A nanobody against a marsupial S100 protein

The surface covered by the starting nanobody spanned several helices and a lysine-bearing loop of Protein S100 from Metatheria. The nanobody's CDR3 lay across a largely hydrophobic stretch, with CDR1 and CDR2 beside the loop. All structures and binding changes were computational predictions, unconfirmed by measurement.

Target sequence: RFVKMTDLENAMEKLINIYHQYSVRVGDFDKLSLSEFSKLVKEQFPTWVKKPTDPASMKLFLDNLDENKDKVLDFGEYMKMLVPLAVASHKHIHEGDHDH

Starting binder, the initial lead: DVQLVESGGGLVNPGGSLRLSCAASGRASLARAMGWFRQAPGKEREFVVAIDRDGSTYDAVSLEGRFTISRDNAKNTVYLQINSLRPEDTAVYYCASFLLVFGPGLYVAETAAYWGQGTLVTVSS

The predicted pose of the binder on its target:
């Protein structure tokens, strides 16, 4: 028997897989270091996040997400970072359309 | 420790001009982009304009043309010049900073990192 995942289940699996692609590269697996987090944002959000991020701004961004102050992000904190981006994108779809 | 301080608000006649300032200190001075939101009575806070550290600007579509942002990186200060003021421009203007430079439409309250306390602009006849 084969059970086909829904589109939403597939989307969630993709989010999890992307997190793991970066969290197992260097250091503590299943956590994102500053460098792994920076690389994830740069590579996975090139349309939503413009221009290369500088280290100071990215460190501050990570520090604001790092609730337990261990200088790394867990999966929950990664998902918390995604929420404002998703909300902003959803609002953008409703405000205007620059689709050409 | 984190601080954005607005100034320059006040009462102004229709058709006049006003210049708002926002000085960043502490962690807010490390943020990549800075900008302005406004909130009129009974309305949601709306994005006005932002400026990157490199001088690139990102305007709200509905407000294009009357609002000009500039930046003095040495002072960690941004300025909002508002021209041809109208009664509907009456609002509390909030300085905000952003840790990333976003694409069009992604400058919203949820993507801002630090906020000032706001400065009131009143346009009366």
């Amino acid at each position: 028997r084969f059970v086909k995942m829904t589109d939403l289940e597939n989307a969630m699996e993709k989010l999890i897989n992307i997190y793991h692609q970066y969290s197992v590269r260097v250091g503590d697996f299943d956590k994102l270091s500053l460098s792994e987090f920076s690389k994830l944002v740069k590579e996975q959000f090139p349309t939503w996040v413009k221009k290369p991020t500088d280290p100071a701004s990215m460190k501050l961004f990570l520090d604001n997400l790092d609730e337990n102050k261990d200088k790394v992000l867990d999966f929950g904190e990664y998902m918390k970072m995604l929420v404002p981006l998703a909300v902003a994108s959803h609002k953008h779809i409703h405000e205007g359309d620059h689709d050409h | 420790d984190v601080q954005l301080v607005e100034s320059g608000g006040g009462l102004v006649n229709p058709g006049g001009s006003l210049r708002l300032s926002c000085a960043a200190s502490g962690r807010a001075s490390l943020a990549r982009a800075m900008g302005w939101f406004r909130q009129a009575p009974g309305k949601e806070r709306e994005f006005v304009v932002a400026i990157d550290r490199d001088g690139s600007t990102y305007d709200a579509v509905s407000l294009e043309g009357r609002f000009t942002i500039s930046r003095d990186n040495a002072k960690n200060t941004v300025y909002l010049q508002i021209n041809s003021l109208r009664p509907e421009d009456t609002a509390v203007y909030y300085c905000a900073s952003f840790l990333l430079v976003f694409g069009p439409g992604l400058y919203v309250a949820e993507t801002a990192a630090y906020w000032g306390q706001g400065t009131l602009v009143t346009v009366s006849s």

Residues were numbered sequentially along each chain, not by an antibody scheme.

Round 1. Carrying Val101 to Ala in CDR3, the modelled complex appeared more stable than the current lead. Ala101 kept the backbone hydrogen bond to target Lys50 but lost contact with Lys51. The salt bridges from binder Asp52 and Asp54 also moved from Lys51 to Lys50, so the smaller side chain may have let the lysine loop settle differently. The change was carried forward.

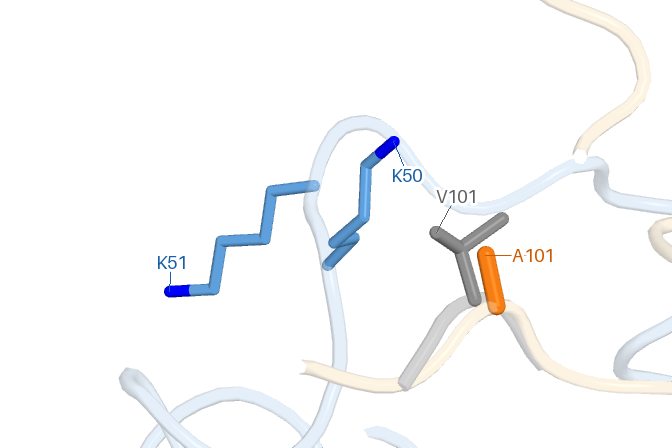
Val101 to Ala beside target Lys50 and Lys51, with the old side chain gray, the new one orange and target residues blue. In every panel, a dashed line is a polar contact in that particular model; the text counts only contacts that most of the models share.

Round 2. Were the binder to take on Arg32 to Phe, Ala101 to Asp and Leu106 to Ile, the predicted result would be a large loss of binding. The variant could not be placed reliably. In the lead, Arg32 had hydrogen-bonded to the backbone of target Pro52, Ala101 had bonded to Lys50, and Leu106 had rested on Trp48, Ala88 and Ser89. No single change could be blamed, and all were dropped.

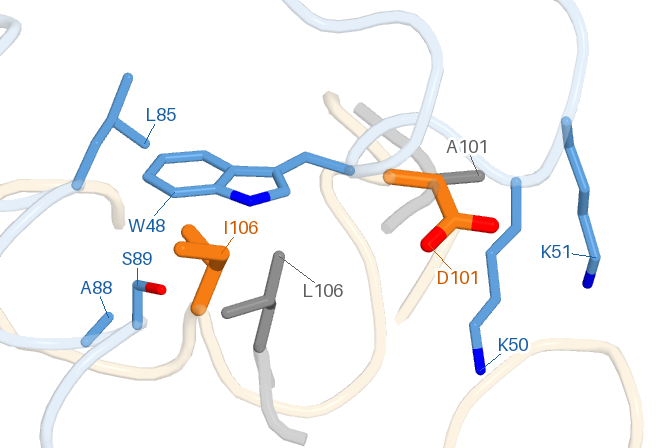
Leu106 to Ile and Ala101 to Asp near target Trp48, Lys50, Lys51 and Ala88.

Round 3. The computed effect of Leu30 to Trp, Arg53 to Gln and Pro104 to Thr on binding was detrimental. In CDR1, Trp30 added contacts with target Ala56 and Leu60, while binder Tyr114 lost Leu60. In CDR2, Gln53 traded a salt bridge to target Asp54 for a hydrogen bond to Thr53. Position 104 only grazed target His92 either way. The lost charge pair may have mattered, but it was not tested alone. The lead stayed.

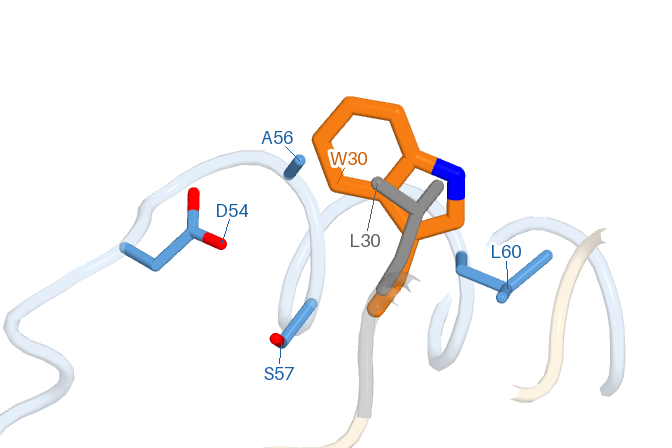
Leu30 to Trp near target Ala56, Ser57 and Leu60.

Round 4. Here Leu99 to His in CDR3 was examined. Predicted binding was diminished by it. His99 still lay against target Leu60 and Phe61 and added a hydrogen bond to Asn64. However, binder Leu30 lost its backbone bond to Ser57 and Tyr114 lost Leu60, which perhaps outweighed the gain. Leu99 was retained.

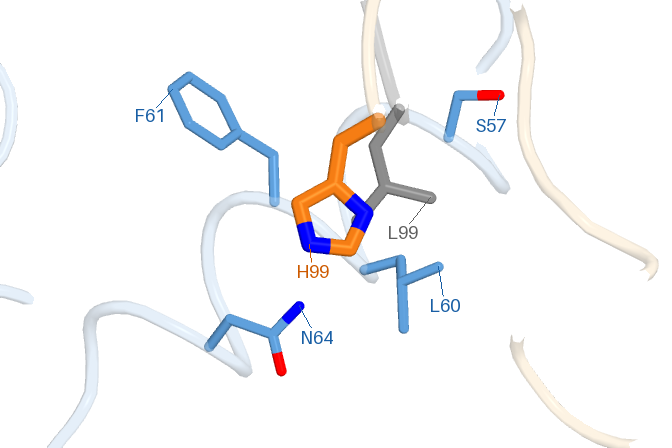
Leu99 to His among target Leu60, Phe61 and Asn64.

Round 5. With Leu100 to Ile, Phe102 to Asp and Glu110 to Asp, all in CDR3, the modelled complex appeared far less stable than the current lead. No dependable arrangement emerged. Leu100 had sat against target Val49, Met58 and Phe61, Phe102 against Val49 and Leu85, and Glu110 had paired with Lys91. A carboxylate at a greasy site and a shorter reach to the lysine were both plausible costs. The set was discarded.

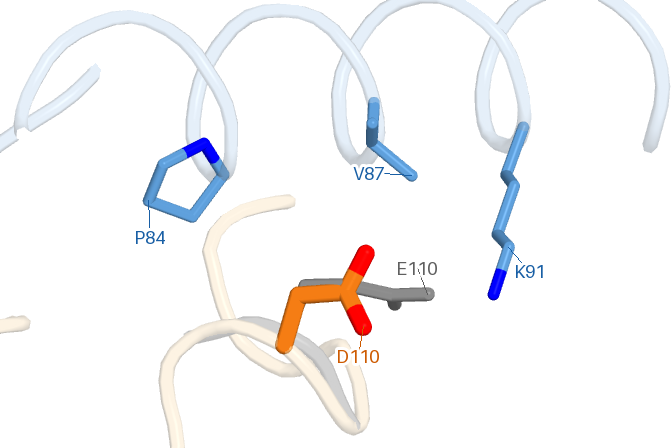
Glu110 to Asp near target Pro84, Val87 and Lys91, with the variant laid onto the earlier design's pose.

Round 6. Were Leu100 to Phe, Gly105 to Ala and Leu106 to Ile adopted together, binding would be expected to fall sharply. Phe100 reached target Val41 and Thr53 in addition to its old partners, and Ala105 met His92, but Ile106 lost Ser89. Binder Asp52 and Asp54 both released Lys50, and only Asp54 picked up Lys51. The extra hydrophobic contact may have come at the price of a poorer overall fit. None was kept.

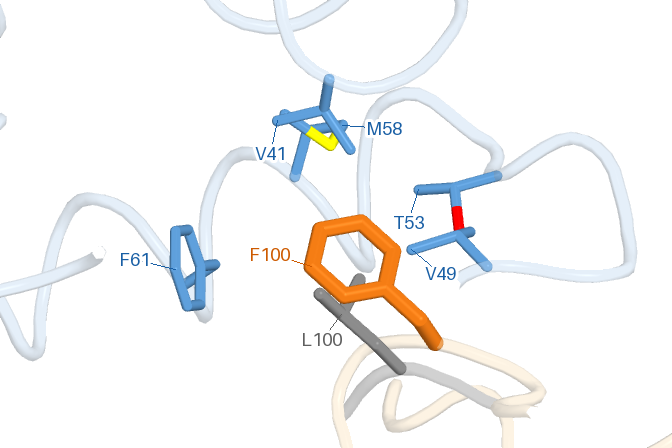
Leu100 to Phe among target Val41, Val49, Thr53, Met58 and Phe61.

Round 7. The predicted effect of Tyr58 to Asp, Leu100 to Gly and Leu106 to His was strongly detrimental. The binder's position became uncertain. The changes removed a CDR2 tyrosine that had hydrogen-bonded to target Lys50, deleted the side chain facing Val49 and Phe61, and put a polar ring where leucine had met Trp48. Any of these could have contributed, and the lead stood.

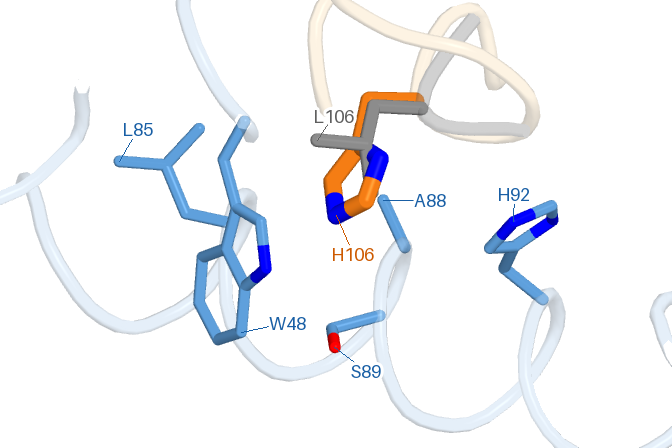
Leu106 to His near target Trp48, Ala88 and Ser89.

Round 8. This round examined Arg27 to Gln, Phe102 to Pro and Gly105 to Phe. Computed binding was greatly diminished, with no trustworthy model of the complex. Arg27 in CDR1 had leaned on target Leu60, Phe102 had covered Val49 and Leu85, and Gly105 had skimmed His92. Introducing proline and removing glycine might each have distorted CDR3. All were set aside.

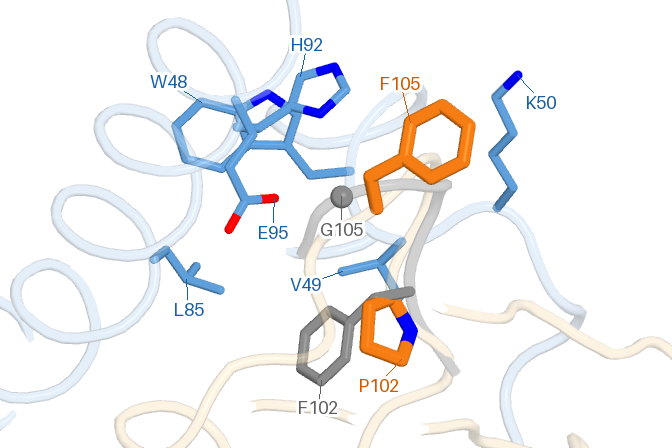
Gly105 to Phe and Phe102 to Pro near target Val49, Leu85, His92 and Glu95.

Round 9. Carrying Leu99 to His, Ala101 to Val and Gly103 to Leu, the modelled complex appeared more stable than the current lead. His99 hydrogen-bonded to target Asn64, and Val101 returned to Lys51, as did binder Asp54 and Ser56. Leu103 kept the backbone bond to Trp48 and added side-chain contact with Trp48 and Lys50. His99 and Val101 had each been the less favored option earlier, so the gain could have come from Leu103 or from the combination. All three were carried forward.

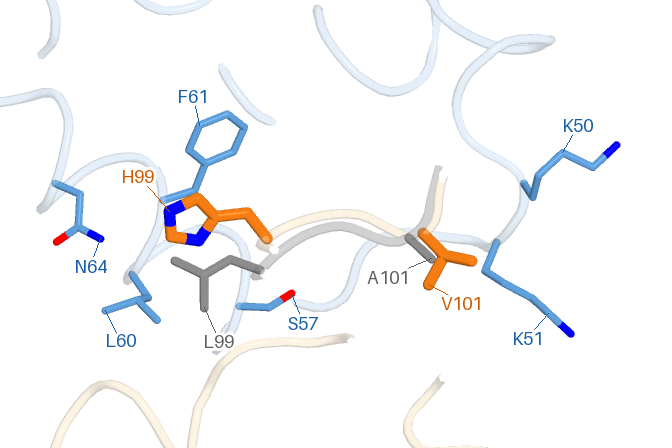
Leu99 to His and Ala101 to Val near target Lys50, Lys51, Leu60, Phe61 and Asn64.

Round 10. Were the binder to take on Glu110 to Ile, a large loss of binding would be predicted. The variant found no convincing placement. Glu110 had lain over target Pro84 and Val87 while forming a salt bridge with Lys91. Isoleucine offered hydrophobic surface but no charge, suggesting that the ion pair helped anchor this end of CDR3. Glu110 stayed.

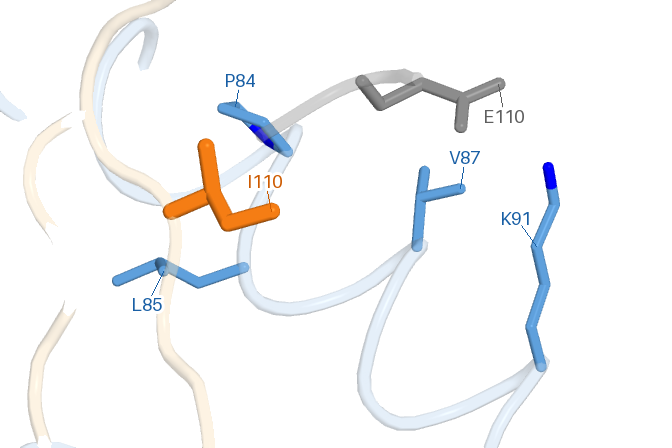
Glu110 to Ile near target Pro84, Val87 and Lys91, with the variant laid onto the earlier design's pose.

Round 11. The computed effect of Arg32 to Ser in CDR1 was favorable. Serine gave up a salt bridge with target Asp54 and the bond to the Pro52 backbone, and only brushed Thr53 and Ser57. In exchange, binder Asp52 paired with Lys51 and Leu30 regained its backbone bond to Ser57. Removing a long cation from beside the lysine loop probably let those neighbors fit better. This variant became the current lead.

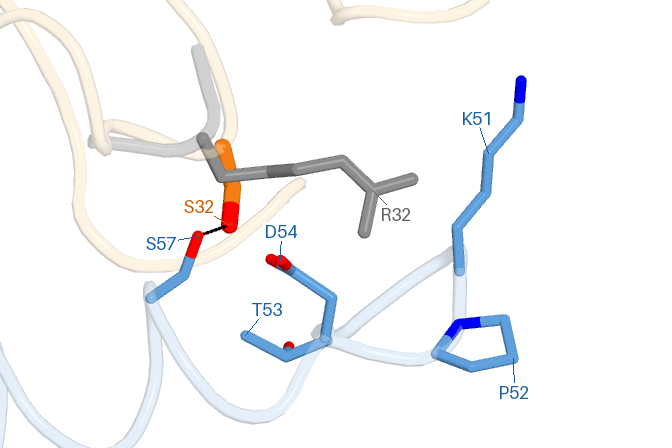
Arg32 to Ser near target Lys51, Pro52, Thr53, Asp54 and Ser57.

Round 12. Here Gly105 to Val in CDR3 was examined. Predicted binding was essentially unaffected. Valine made firmer contact with target His92, while binder Leu106 lost Ser89, and the two effects may have cancelled. Gly105 was kept.

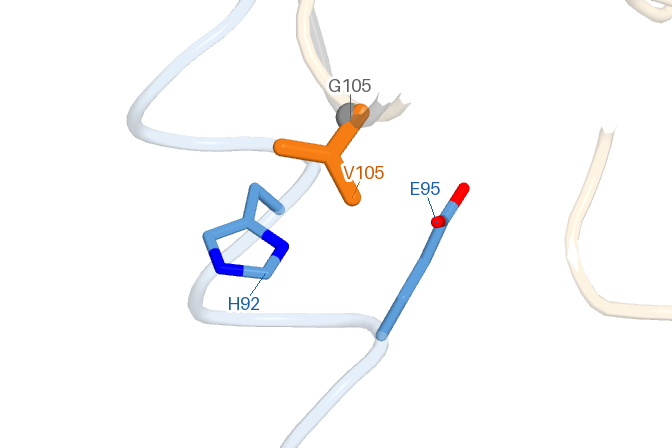
Gly105 to Val beside target His92 and Glu95.

Round 13. With Arg53 to Asn, Leu103 to Phe and Leu106 to Val, the modelled complex appeared much less stable than the current lead. Its geometry could not be settled. Arg53 had by then been only marginally in contact, whereas both leucines had pressed against target Trp48. Enlarging one and shortening the other may have spoiled that fit, though neither was isolated. The changes were dropped.

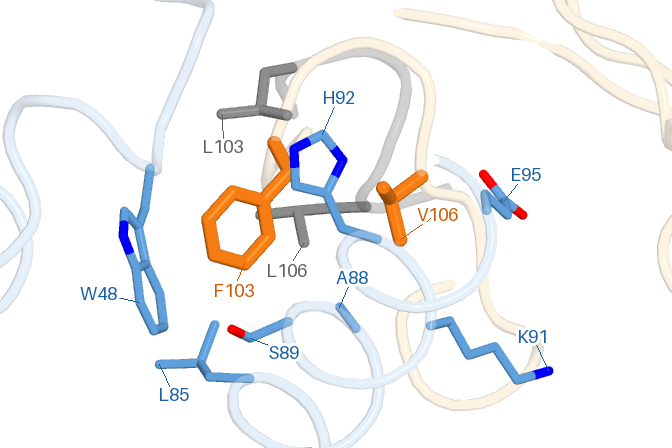
Leu103 to Phe and Leu106 to Val near target Trp48, Ala88, Ser89 and His92.

Round 14. Were Leu103 to Lys introduced, the expected result would be little or no change in binding. Lys103 preserved the backbone bond to target Trp48 and the contacts with Trp48 and Lys50, losing only His92. Its aliphatic stem presumably stood in for leucine. Leu103 remained.

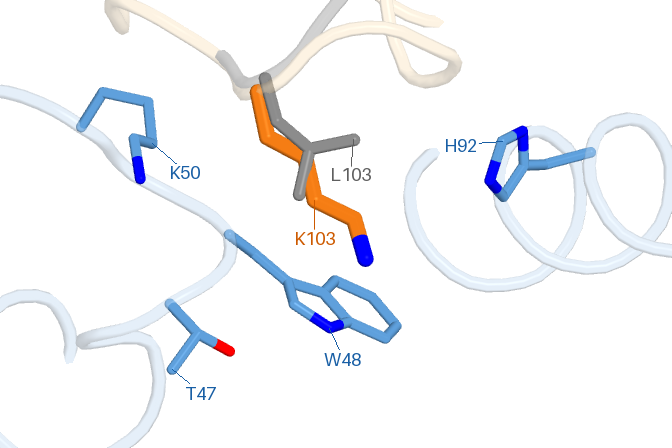
Leu103 to Lys near target Trp48, Lys50 and His92.

Round 15. The predicted effect of His99 to Ser was severely detrimental. Ser99 still touched target Leu60 and Phe61 but lost the hydrogen bond to Asn64. Binder Ser56 also lost its bond to Lys51, and Leu100 lost Val41. Since leucine had served here without an Asn64 bond, reduced bulk seemed a likely part of the cost. His99 was retained.

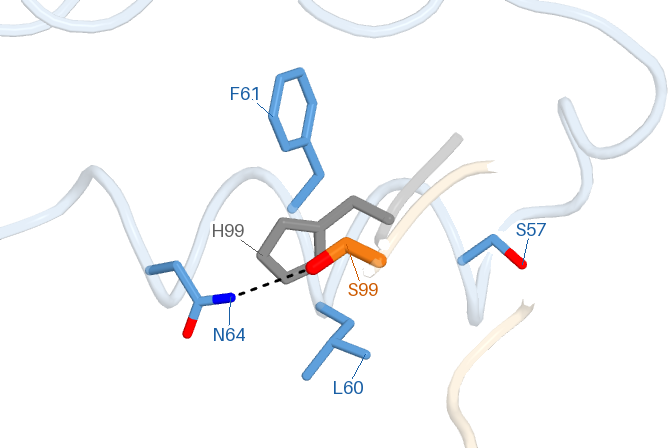
His99 to Ser among target Leu60, Phe61 and Asn64.

Round 16. Asp52 to Glu in CDR2 was examined next. Computed binding was greatly diminished, and the binder could not be positioned with any assurance. Asp52 had nestled against target Lys51 in a salt bridge. Glutamate kept the charge, so its extra methylene probably misplaced the carboxylate or crowded the site. The lead stood.

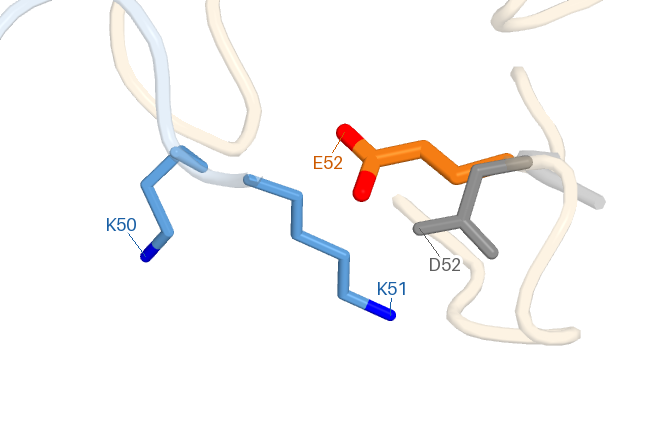
Asp52 to Glu beside target Lys50 and Lys51, with the variant laid onto the earlier design's pose.

Round 17. Carrying Leu100 to Glu, the modelled complex appeared far less stable than the current lead. Leucine had filled a mostly nonpolar patch formed by target Val41, Val49, Thr53 and Phe61. Glutamate left it for a salt bridge with Lys50, and binder Asp52 switched from Lys51 to Lys50. The new charge pair apparently could not repay the lost hydrophobic burial. Leu100 was kept.

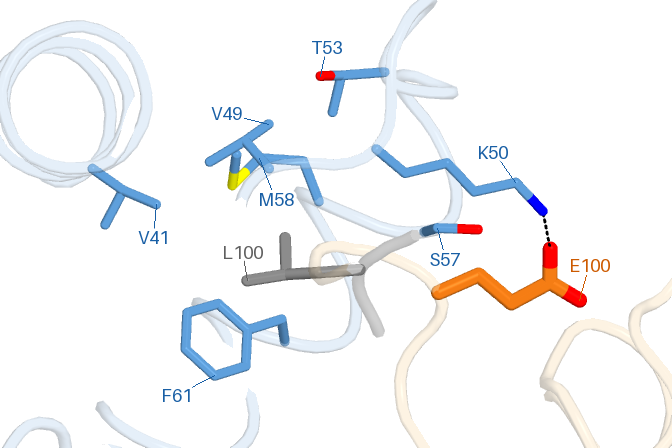
Leu100 to Glu near target Val41, Val49, Lys50, Thr53 and Phe61.

Round 18. Were the binder to take on Leu30 to Ser, the predicted result would be a loss of binding. The backbone bond to target Ser57 survived, binder Tyr114 gained Leu60, and Leu100 lost Thr53. These small shifts did not clearly explain the outcome. Leu30 stayed.

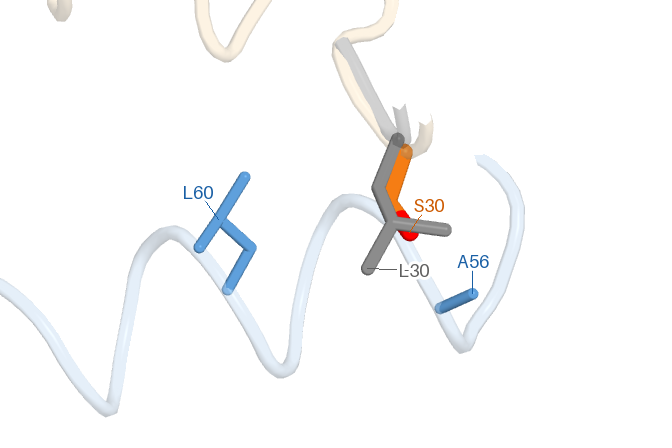
Leu30 to Ser near target Ala56 and Leu60.

The best design overall came from round 11 and differed from the start by Arg32 to Ser, Leu99 to His and Gly103 to Leu. Its interface was modelled with confidence, and it was predicted to bind far better than the starting nanobody.

Final sequence: DVQLVESGGGLVNPGGSLRLSCAASGRASLASAMGWFRQAPGKEREFVVAIDRDGSTYDAVSLEGRFTISRDNAKNTVYLQINSLRPEDTAVYYCASFHLVFLPGLYVAETAAYWGQGTLVTVSS

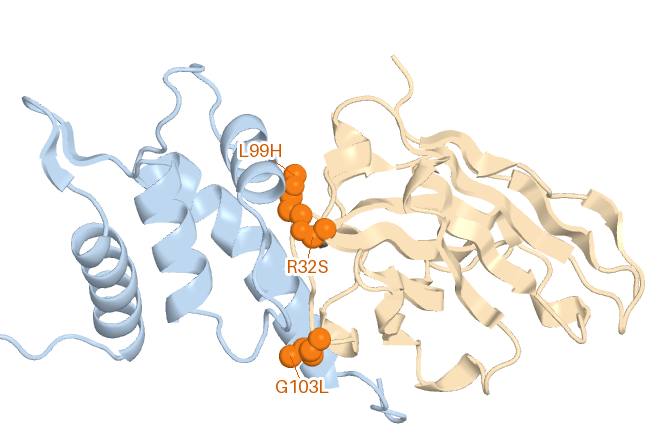
The final complex, with the target pale blue, the binder pale orange and side chains that differ from the start as orange spheres.

The predictions favored a largely hydrophobic CDR3 flanked by precisely placed acids. Binder Leu100 filled the patch around target Val49 and Phe61, and position 99 needed some bulk against Leu60 and Phe61, with histidine also reaching Asn64. Positions 101 and 103 supplied backbone bonds to Lys50 and Trp48, and leucine or lysine served about equally at 103. Binder Phe102 and Leu106 covered Leu85 and Trp48, respectively. Every variant that replaced either fared poorly, although neither was changed alone.

At the edges, the models preferred binder Asp52 for target Lys51, Glu110 for Lys91, leucine at 30, and a small neutral serine over arginine at 32. They disfavored charge at 100, a small side chain at 99, a longer acid at 52 and loss of the acid at 110. A new contact was not enough when it displaced the ones around it.